# Mutations in an antibody Fv directed at a DUF2007 domain-containing protein

Target, a DUF2007 domain-containing protein from Alphaproteobacteria: MPLVTLDTLFDPMAAEMMRMRLEAGGIEAVVFDAGIASLIGSGVSGVRVMVLDEDEAAARALLAEL

Starting Fv: VH: QVQLQESGPGLVKPSQTLSLTCTVSAYSISSGYRWNWIRQHPGKGLEWIGYIAAGDRTKYNPSLKSRVTISRDTSKNQFSLKLSSVTAADTAVYYCARHVSGSRYYSWGQGTTLTVSS VL: DIQMTQSPSSLSASVGDRVTITCRASQNIYNFFAWYQQKPGKVPKPLIYSASNLQSGVPSRFSGSGSGTDFTLTISSLQPEDVATYFCHQHISSPRTFGAGTKLELK

Folding the sequences together gives this model.
Amino acid sequence: MPLVTLDTLFDPMAAEMMRMRLEAGGIEAVVFDAGIASLIGSGVSGVRVMVLDEDEAAARALLAEL
Amino acid sequence: QVQLQESGPGLVKPSQTLSLTCTVSAYSISSGYRWNWIRQHPGKGLEWIGYIAAGDRTKYNPSLKSRVTISRDTSKNQFSLKLSSVTAADTAVYYCARHVSGSRYYSWGQGTTLTVSS
Amino acid sequence: DIQMTQSPSSLSASVGDRVTITCRASQNIYNFFAWYQQKPGKVPKPLIYSASNLQSGVPSRFSGSGSGTDFTLTISSLQPEDVATYFCHQHISSPRTFGAGTKLELK
Repeated sequence: MPLVTLDTLFDPMAAEMMRMRLEAGGIEAVVFDAGIASLIGSGVSGVRVMVLDEDEAAARALLAEL
Repeated sequence: QVQLQESGPGLVKPSQTLSLTCTVSAYSISSGYRWNWIRQHPGKGLEWIGYIAAGDRTKYNPSLKSRVTISRDTSKNQFSLKLSSVTAADTAVYYCARHVSGSRYYSWGQGTTLTVSS
Repeated sequence: DIQMTQSPSSLSASVGDRVTITCRASQNIYNFFAWYQQKPGKVPKPLIYSASNLQSGVPSRFSGSGSGTDFTLTISSLQPEDVATYFCHQHISSPRTFGAGTKLELK
């Protein structure tokens, strides 16, 4: 799997903010709607922030610098 | 500014192993970047060969995987390409390259021409 | 493997023309996509990263658009120094792959 999920968020705006923080730190990220809706039905929907598997460690370190 | 400089023999005979070295300045190859080899055949596009990263983790193009080894020597700040059993099809300009700021783009070396000829 | 199909393979245009080069990925690569410029006798140089962001120092006449599978490089007004071969590139998965290139020449 070339992409890995860093976090699943309920709020799309929070997911986009996380993506922007990653991009500002030089890490490409994609926001993926976990409601790949077709699977769901009436479940919890979430928004996944995903990066390349090669970037996972750097991404987690960047986000941990709070 | 990081600089990458390829060095190698220029000419290799068929069936031999080509060996190229990339010397890196201004940055340590022990950093978290990915250190790539990419080649360009005359009249053809670019072909990614593979990379080496932290922990000596490598990834190789499946089309070359059985013949390629990428390694590094951190004491010399160098990484290297070995490609075995070369044929005329391996004649190309070989570049070393660093992925900059994650995976966004490559910072390229100057390239070195490698000719496979009897 | 993700195949990157560039069109056209070559073109000629006049100074001042709007030039459009396209690249199609064989599967969804989101924005893990870049454009490179290679002038004759030179090494490839990054132009566009993340599909649409101009690399520092690249003139504003260059722009990139698209996401997913269809991507476009546009030169709004061709200049003589834009004579080059342009390559698209995906880096979402291994093997990383490039398009075959588009050779741009002046008329």

The site spans helical residues Glu23, Ala24, Gly25, Glu54, Asp55 and Ala58, strand residues Leu3, Val30, Phe32 and Leu52, and loop residues Pro2, Gly26, Ile27 and Glu28. It offers acidic side chains alongside a hydrophobic patch.

All structures and outcomes here come from computational prediction, not from experiment. Antibody residues are marked VH or VL and numbered sequentially along each chain, and unmarked residues in the contact descriptions belong to the target. Each candidate is built from and compared with the template, the best design so far.

## 1. VH Arg104→Glu / VL Phe32→Ile

Predicted binding is about unchanged, and the starting design remains the template. In CDR-H3, VH Glu104 gives up the arginine's salt bridge to Glu23 and its packing on Gly26 and Glu28. In CDR-L1, VL Ile32 exchanges Leu3, Glu28, Val30 and Leu52 for target Phe32. The Fv adopts a different pose, which may mask these losses.

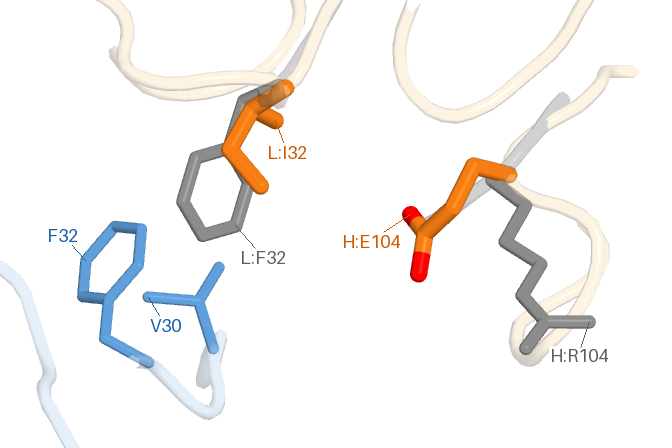
VL Phe32→Ile and VH Arg104→Glu with target Val30 and Phe32, the old binder overlaid on the new pose (old side chains gray, new orange, target blue). Throughout, dashed lines are the polar contacts of just the one model drawn; only those that persist from model to model count as bonds in the text.

## 2. VL Tyr30→Arg / Arg96→Asn

This pair is expected to hurt and is dropped. VL Tyr30 covered Leu3, Val30 and target Phe32, while VL Arg96 in CDR-L3 formed a salt bridge with Glu54. No reliable pose emerges, plausibly because a charge now faces the hydrophobic patch and an acid loses a partner.

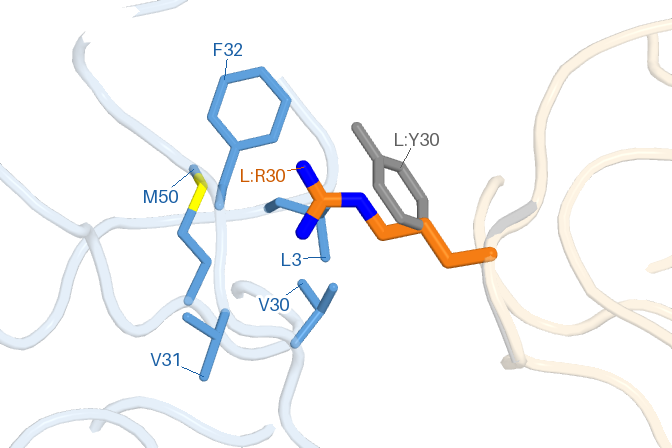
VL Tyr30→Arg overlaid on the template pose, near target Leu3, Val30 and Phe32.

## 3. VH Ser30→Thr / Val100→Leu / Arg104→Ala

These mutations are predicted to be harmless but bring no gain, so the template stays. VH positions 30 and 100 make no stable contact before or after. VH Ala104 loses the arginine's contacts, the pose shifts, and VL Tyr30 leaves Val30. The Glu23 salt bridge again appears dispensable in the starting design.

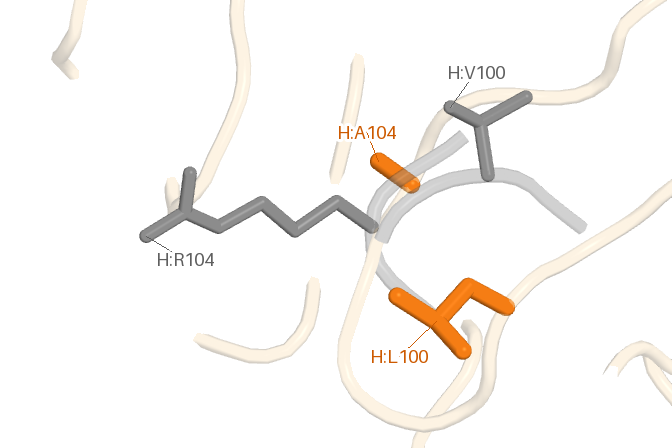
VH Arg104→Ala and Val100→Leu, with the old binder overlaid on the new pose and no target residue close enough to draw.

## 4. VH Ser103→Lys / VL Ser50→Glu / Ile92→Gly

The candidate scores level with the template and is not adopted. Hydrogen bonds from VH Ser103 to Asp55 and VL Ser50 to Glu28 disappear. VL Ile92 packed on Leu3, whereas glycine only grazes Leu52. The pose differs, and the contacts do not explain the even result.

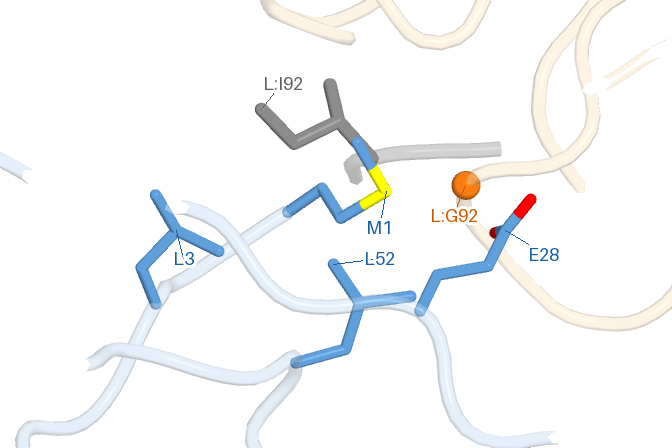
VL Ile92→Gly near target Leu3, Glu28 and Leu52.

## 5. VH Ser31→Gly / Gly32→Ala / Ser101→Ala

Predicted binding is improved, and this candidate becomes the template. VH position 31 stays off the target, but VH Ala32 in CDR-H1 now packs on Gly25. VH Ala101 lies against Gly26, Ile27 and Glu28, where serine only brushed Gly26. Methyl groups probably suit the exposed backbone of this glycine-rich turn.

The pose also shifts. In CDR-H2, VH Arg57 gains a salt bridge to Asp55 and VH Lys59 packs on Glu54, while VH Arg34 and Arg104 lose some contacts.

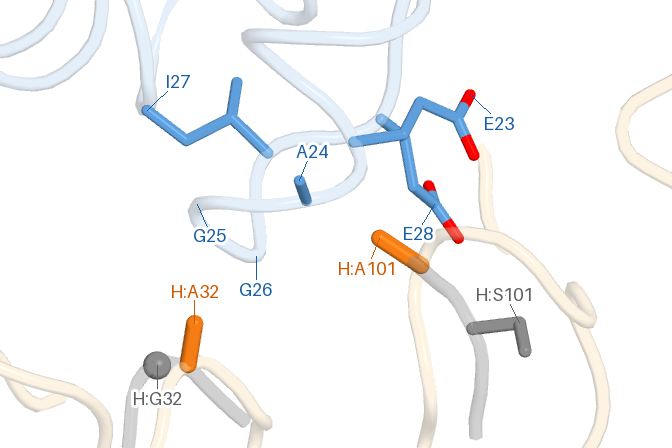
VH Ser101→Ala and Gly32→Ala beside target Glu23 to Glu28, with the old binder overlaid on the new pose.

## 6. VH Arg104→Met / VL Ser94→Asp / Arg96→Tyr

The set is predicted to be harmful and is discarded. It removes the salt bridges from VH Arg104 to Glu23 and VL Arg96 to Glu54, and puts an acid at VL 94, which skirted Glu54. The pose becomes uncertain, perhaps through poorer charge matching.

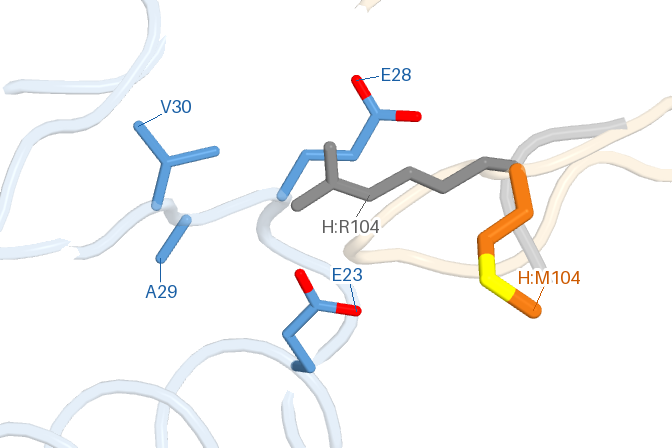
VH Arg104→Met overlaid on the template pose, near target Glu23, Glu28 and Ala29.

## 7. VL Asn31→Val / His91→Lys / Ile92→Phe

This candidate scores below the template, which is retained. VL Asn31 had no stable contact, but VL His91 hydrogen-bonded to Glu28 and VL Ile92 packed on Pro2 and Leu3. The longer replacements may fit poorly, although no dependable pose is available to show this.

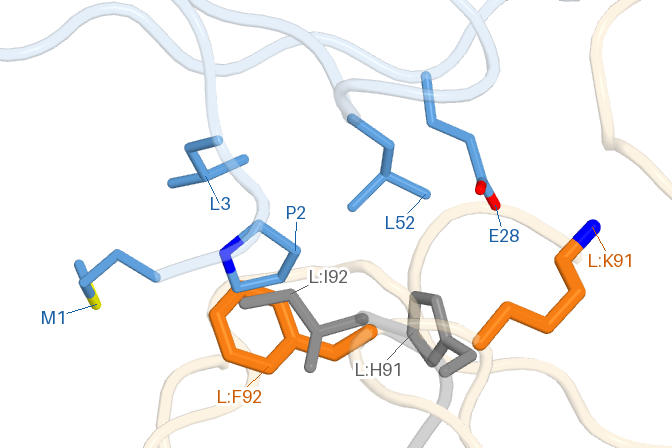
VL Ile92→Phe and His91→Lys near target Pro2, Leu3 and Glu28.

## 8. VH Arg104→Lys / VL Phe32→Ile / Ile92→Trp

Predicted binding is sharply reduced, so the template stands. VL Phe32 covered Leu3, Val30 and Leu52, next to VL Ile92. Shrinking one and enlarging the other may spoil their fit, while lysine may not reproduce the bonds from VH Arg104 to Glu23 and the Ala29 backbone. The complex is not confidently modelled.

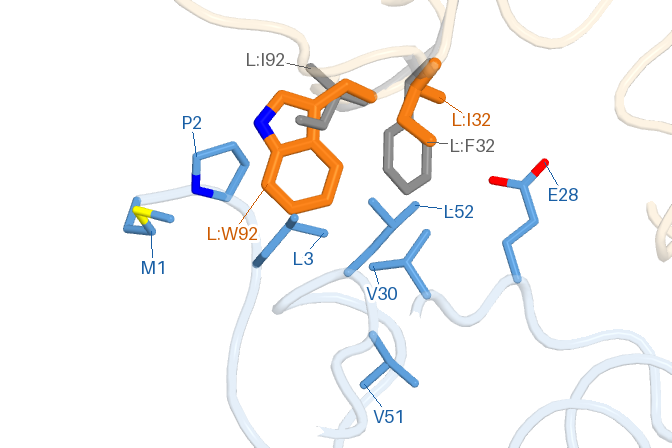
VL Ile92→Trp and Phe32→Ile overlaid on the template pose, near target Pro2, Leu3, Val30 and Leu52.

## 9. VH Ala32→Ile / VL Ser94→Gly / Arg96→Ser

These changes are expected to hurt greatly and are rejected. A branched side chain replaces VH Ala32 against Gly25, VL 94 loses its hydroxyl near Glu54, and serine cannot supply the salt bridge of VL Arg96. With no clear pose, crowding and lost charge both remain possible causes.

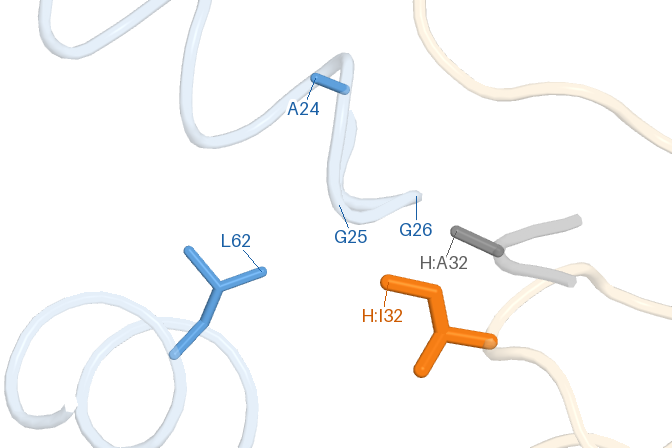
VH Ala32→Ile near target Ala24, Gly25 and Gly26.

## 10. VH Arg34→Ser / Arg57→Thr / Arg104→Lys

The candidate scores far below the template and is set aside. VH Arg34 paired with Glu28 and Asp55, VH Arg57 with Asp55, and VH Arg104 with Glu23. Removing both positive partners of Asp55 is a plausible reason that no reliable pose forms.

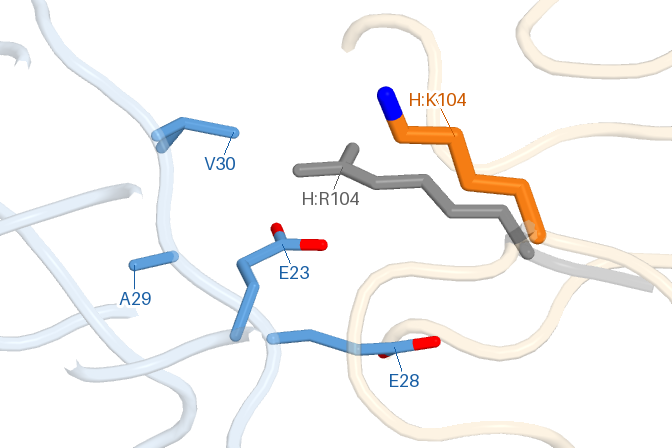
VH Arg104→Lys overlaid on the template pose, near target Glu23, Glu28 and Ala29.

## 11. VH Ala54→Leu / Lys59→Val

This CDR-H2 pair is predicted to be helpful and forms the new template. VH Leu54 reaches Gly25, which alanine did not, and VH Val59 packs on Glu54 as lysine did. Added nonpolar contact may explain the gain, and position 59 apparently needs no charge.

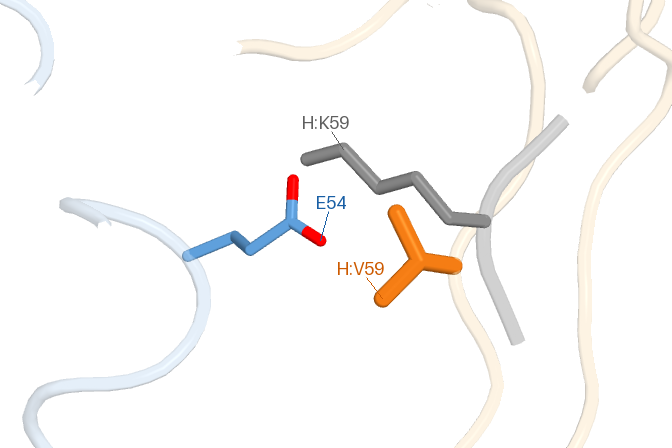
VH Lys59→Val beside target Glu54.

## 12. VH Ala32→Ile / Tyr51→His / VL Tyr30→Ile

Predicted binding is greatly reduced, and none of these is kept. Both isoleucines preserve their predecessors' contacts, but VH His51 loses the tyrosine's hydrogen bond to Glu54. VH Leu54, Val59 and Ala101 also release Gly25, Glu54 and Glu23, respectively. The shorter histidine or the bulk at VH 32 may loosen the heavy chain's fit.

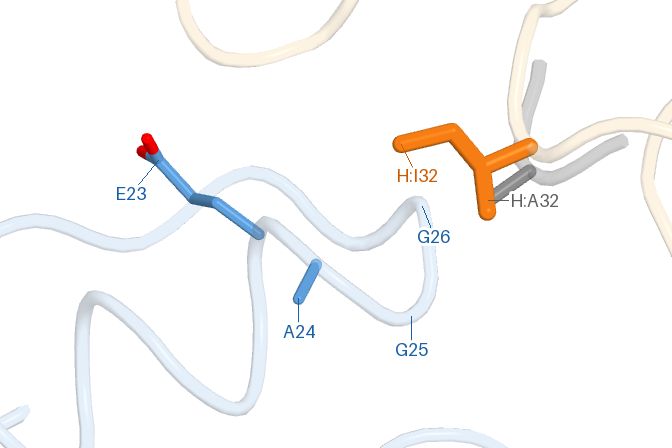
VH Ala32→Ile near target Glu23 to Gly26.

## 13. VH Arg57→Leu / Gly102→Asp / Arg104→Gln

The combination is predicted to be very harmful and is dropped. VH Arg57 paired with Asp55 and packed on Ala58, and VH Arg104 pairs with Glu28 in this template. Both charges go, while VH Asp102 adds an acid near Glu23. The pose is unresolved, consistent with an electrostatic mismatch.

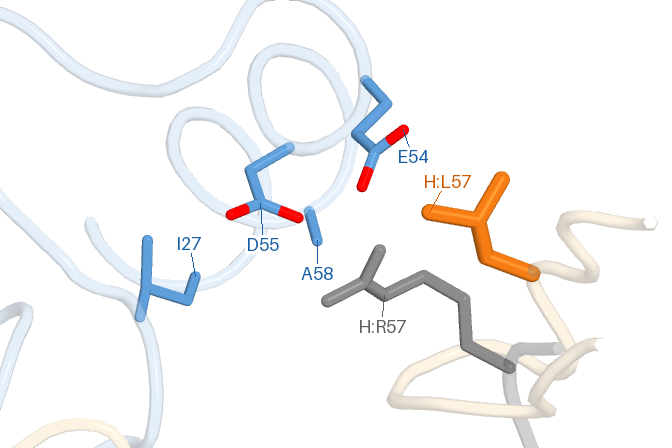
VH Arg57→Leu near target Glu54, Asp55 and Ala58.

## 14. VH Arg34→Ile / Gly102→Leu

This pair scores well below the template, a large drop, and is not carried forward. VH Arg34 bridged Glu28, Glu54 and Asp55, whereas isoleucine merely grazes Gly26. VH Leu54 also leaves Gly25. VH Leu102 packs on Glu23, and VH His99 and Arg104 gain hydrogen bonds, but these seemingly cannot replace a charge amid the acids.

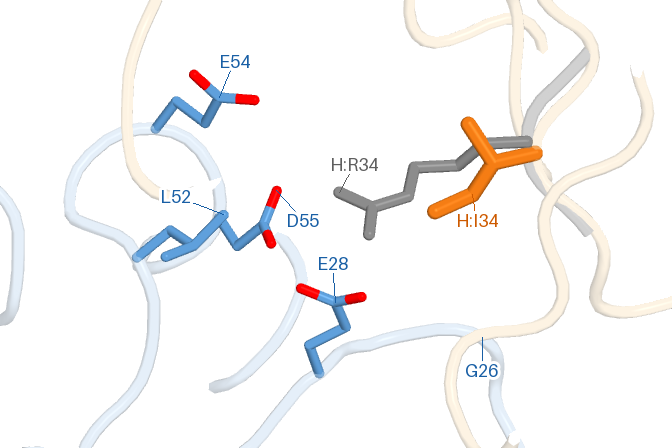
VH Arg34→Ile near target Glu28, Glu54 and Asp55.

## 15. VH Ala101→Ser / Arg104→Lys / VL Phe32→Met

These mutations are expected to hurt, leaving the template in place. VH Ser101 retains only a glancing contact with Glu23, VH Lys104 misses Glu28, and VH Ala32 leaves Gly25. VL Met32 holds Leu3 and Leu52 but loses Val30. Even conservative changes appear to erode the fit.

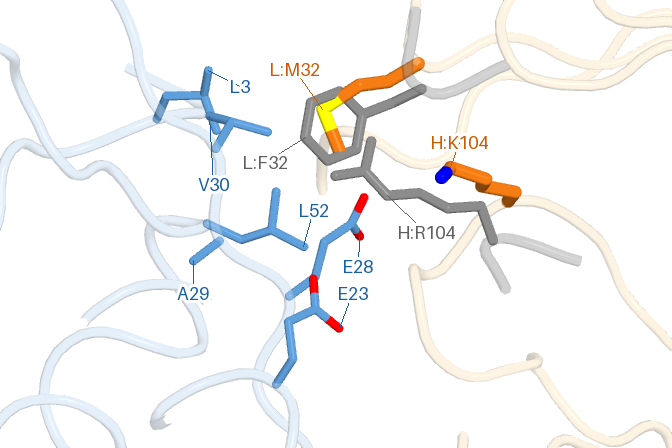
VL Phe32→Met and VH Arg104→Lys near target Leu3, Glu28, Val30 and Leu52.

## 16. VH Arg104→His / VL Ser93→Thr

Predicted binding is reduced, and the template is kept. VH His104 hydrogen-bonds to and packs on Glu28 without the former salt bridge, and VH Ala101 loses Glu23. VL Thr93 brushes Pro2 and Glu54 just as serine did, making the lost charge the likelier cause.

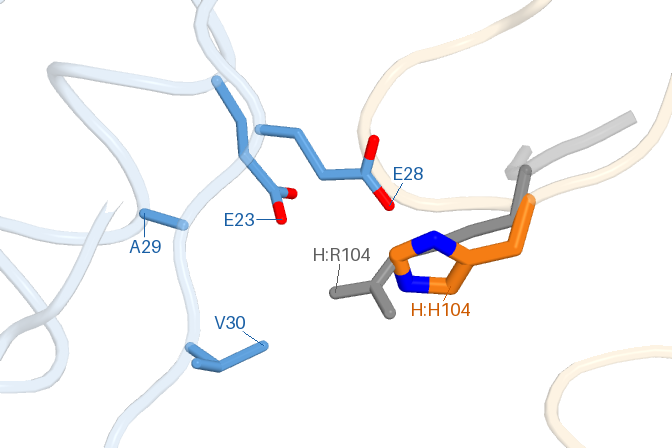
VH Arg104→His near target Glu23, Glu28 and Ala29.

## 17. VH Arg57→Lys / VL Phe32→Val / Ser93→Leu

The candidate scores far below the template and is discarded, with no trustworthy pose. Lysine keeps the charge of VH Arg57 but not its geometry at Asp55. Valine is probably too small to cover the patch under VL Phe32, and VL Leu93 adds bulk near Pro2 and Glu54.

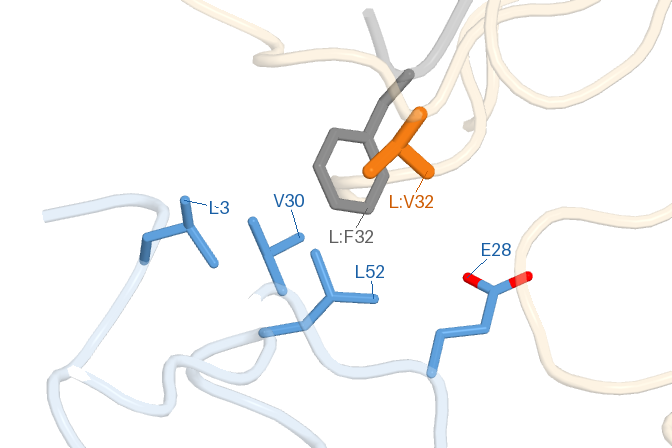
VL Phe32→Val near target Leu3, Val30 and Leu52.

## 18. VH Arg34→Lys / Val59→His / Val100→Asp

This set is expected to help and is adopted. VH Lys34 keeps the salt bridges to Glu54 and Asp55 but not Glu28. VH His59 still packs on Glu54, and VH position 100 still makes no stable contact. VH Leu54 leaves Gly25, while VL Ser94 gains backbone and side-chain hydrogen bonds to Glu54. Closer engagement of Glu54 may underlie the gain, though no single mutation can be credited.

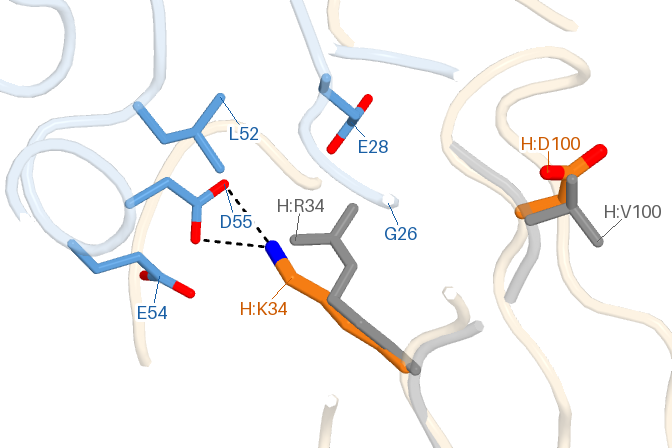
VH Arg34→Lys and Val100→Asp near target Glu28, Glu54 and Asp55.

## Final design

Candidate 18 is the best overall, with predicted binding far above the start and a confidently modelled interface. It carries VH Ser31→Gly / Gly32→Ala / Arg34→Lys / Ala54→Leu / Lys59→His / Val100→Asp / Ser101→Ala, with VL unchanged.

Final Fv: VH: QVQLQESGPGLVKPSQTLSLTCTVSAYSISGAYKWNWIRQHPGKGLEWIGYIALGDRTHYNPSLKSRVTISRDTSKNQFSLKLSSVTAADTAVYYCARHDAGSRYYSWGQGTTLTVSS VL: DIQMTQSPSSLSASVGDRVTITCRASQNIYNFFAWYQQKPGKVPKPLIYSASNLQSGVPSRFSGSGSGTDFTLTISSLQPEDVATYFCHQHISSPRTFGAGTKLELK

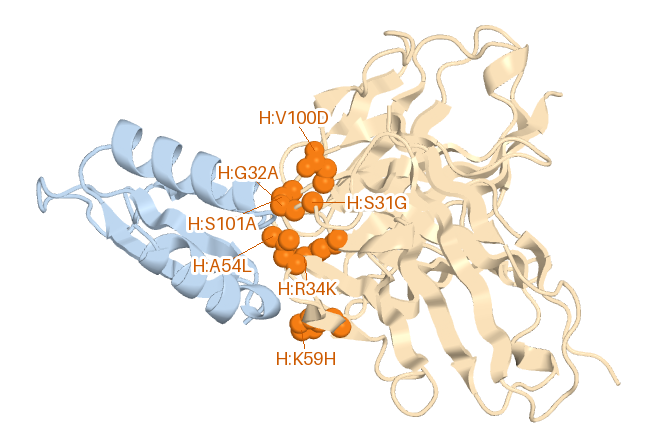
The final complex, with the target pale blue, the binder pale orange and side chains that differ from the start as orange spheres.

## What the predictions favor

Because mutations were tested in groups, these preferences are inferences. At target Glu54 and Asp55, the predictions favor positive side chains, namely lysine or arginine at VH 34 and arginine at VH 57 and VL 96, supported by hydrogen bonds from VH Tyr51 and VL Ser94. Target Glu28 is met by VL His91 and VH Arg104, the latter replaceable in the starting design but apparently not later.

The turn around target Gly25 and Gly26 favors alanine at VH 32 and 101. The hydrophobic patch around target Leu3 favors the aromatic VL Tyr30 and Phe32, with VL Ile92 alongside.

The changes to avoid are removing positive charge near Glu54 and Asp55, adding acids beside the target's own, enlarging VH 32 or VL 92, and replacing the aromatic rings over the hydrophobic patch.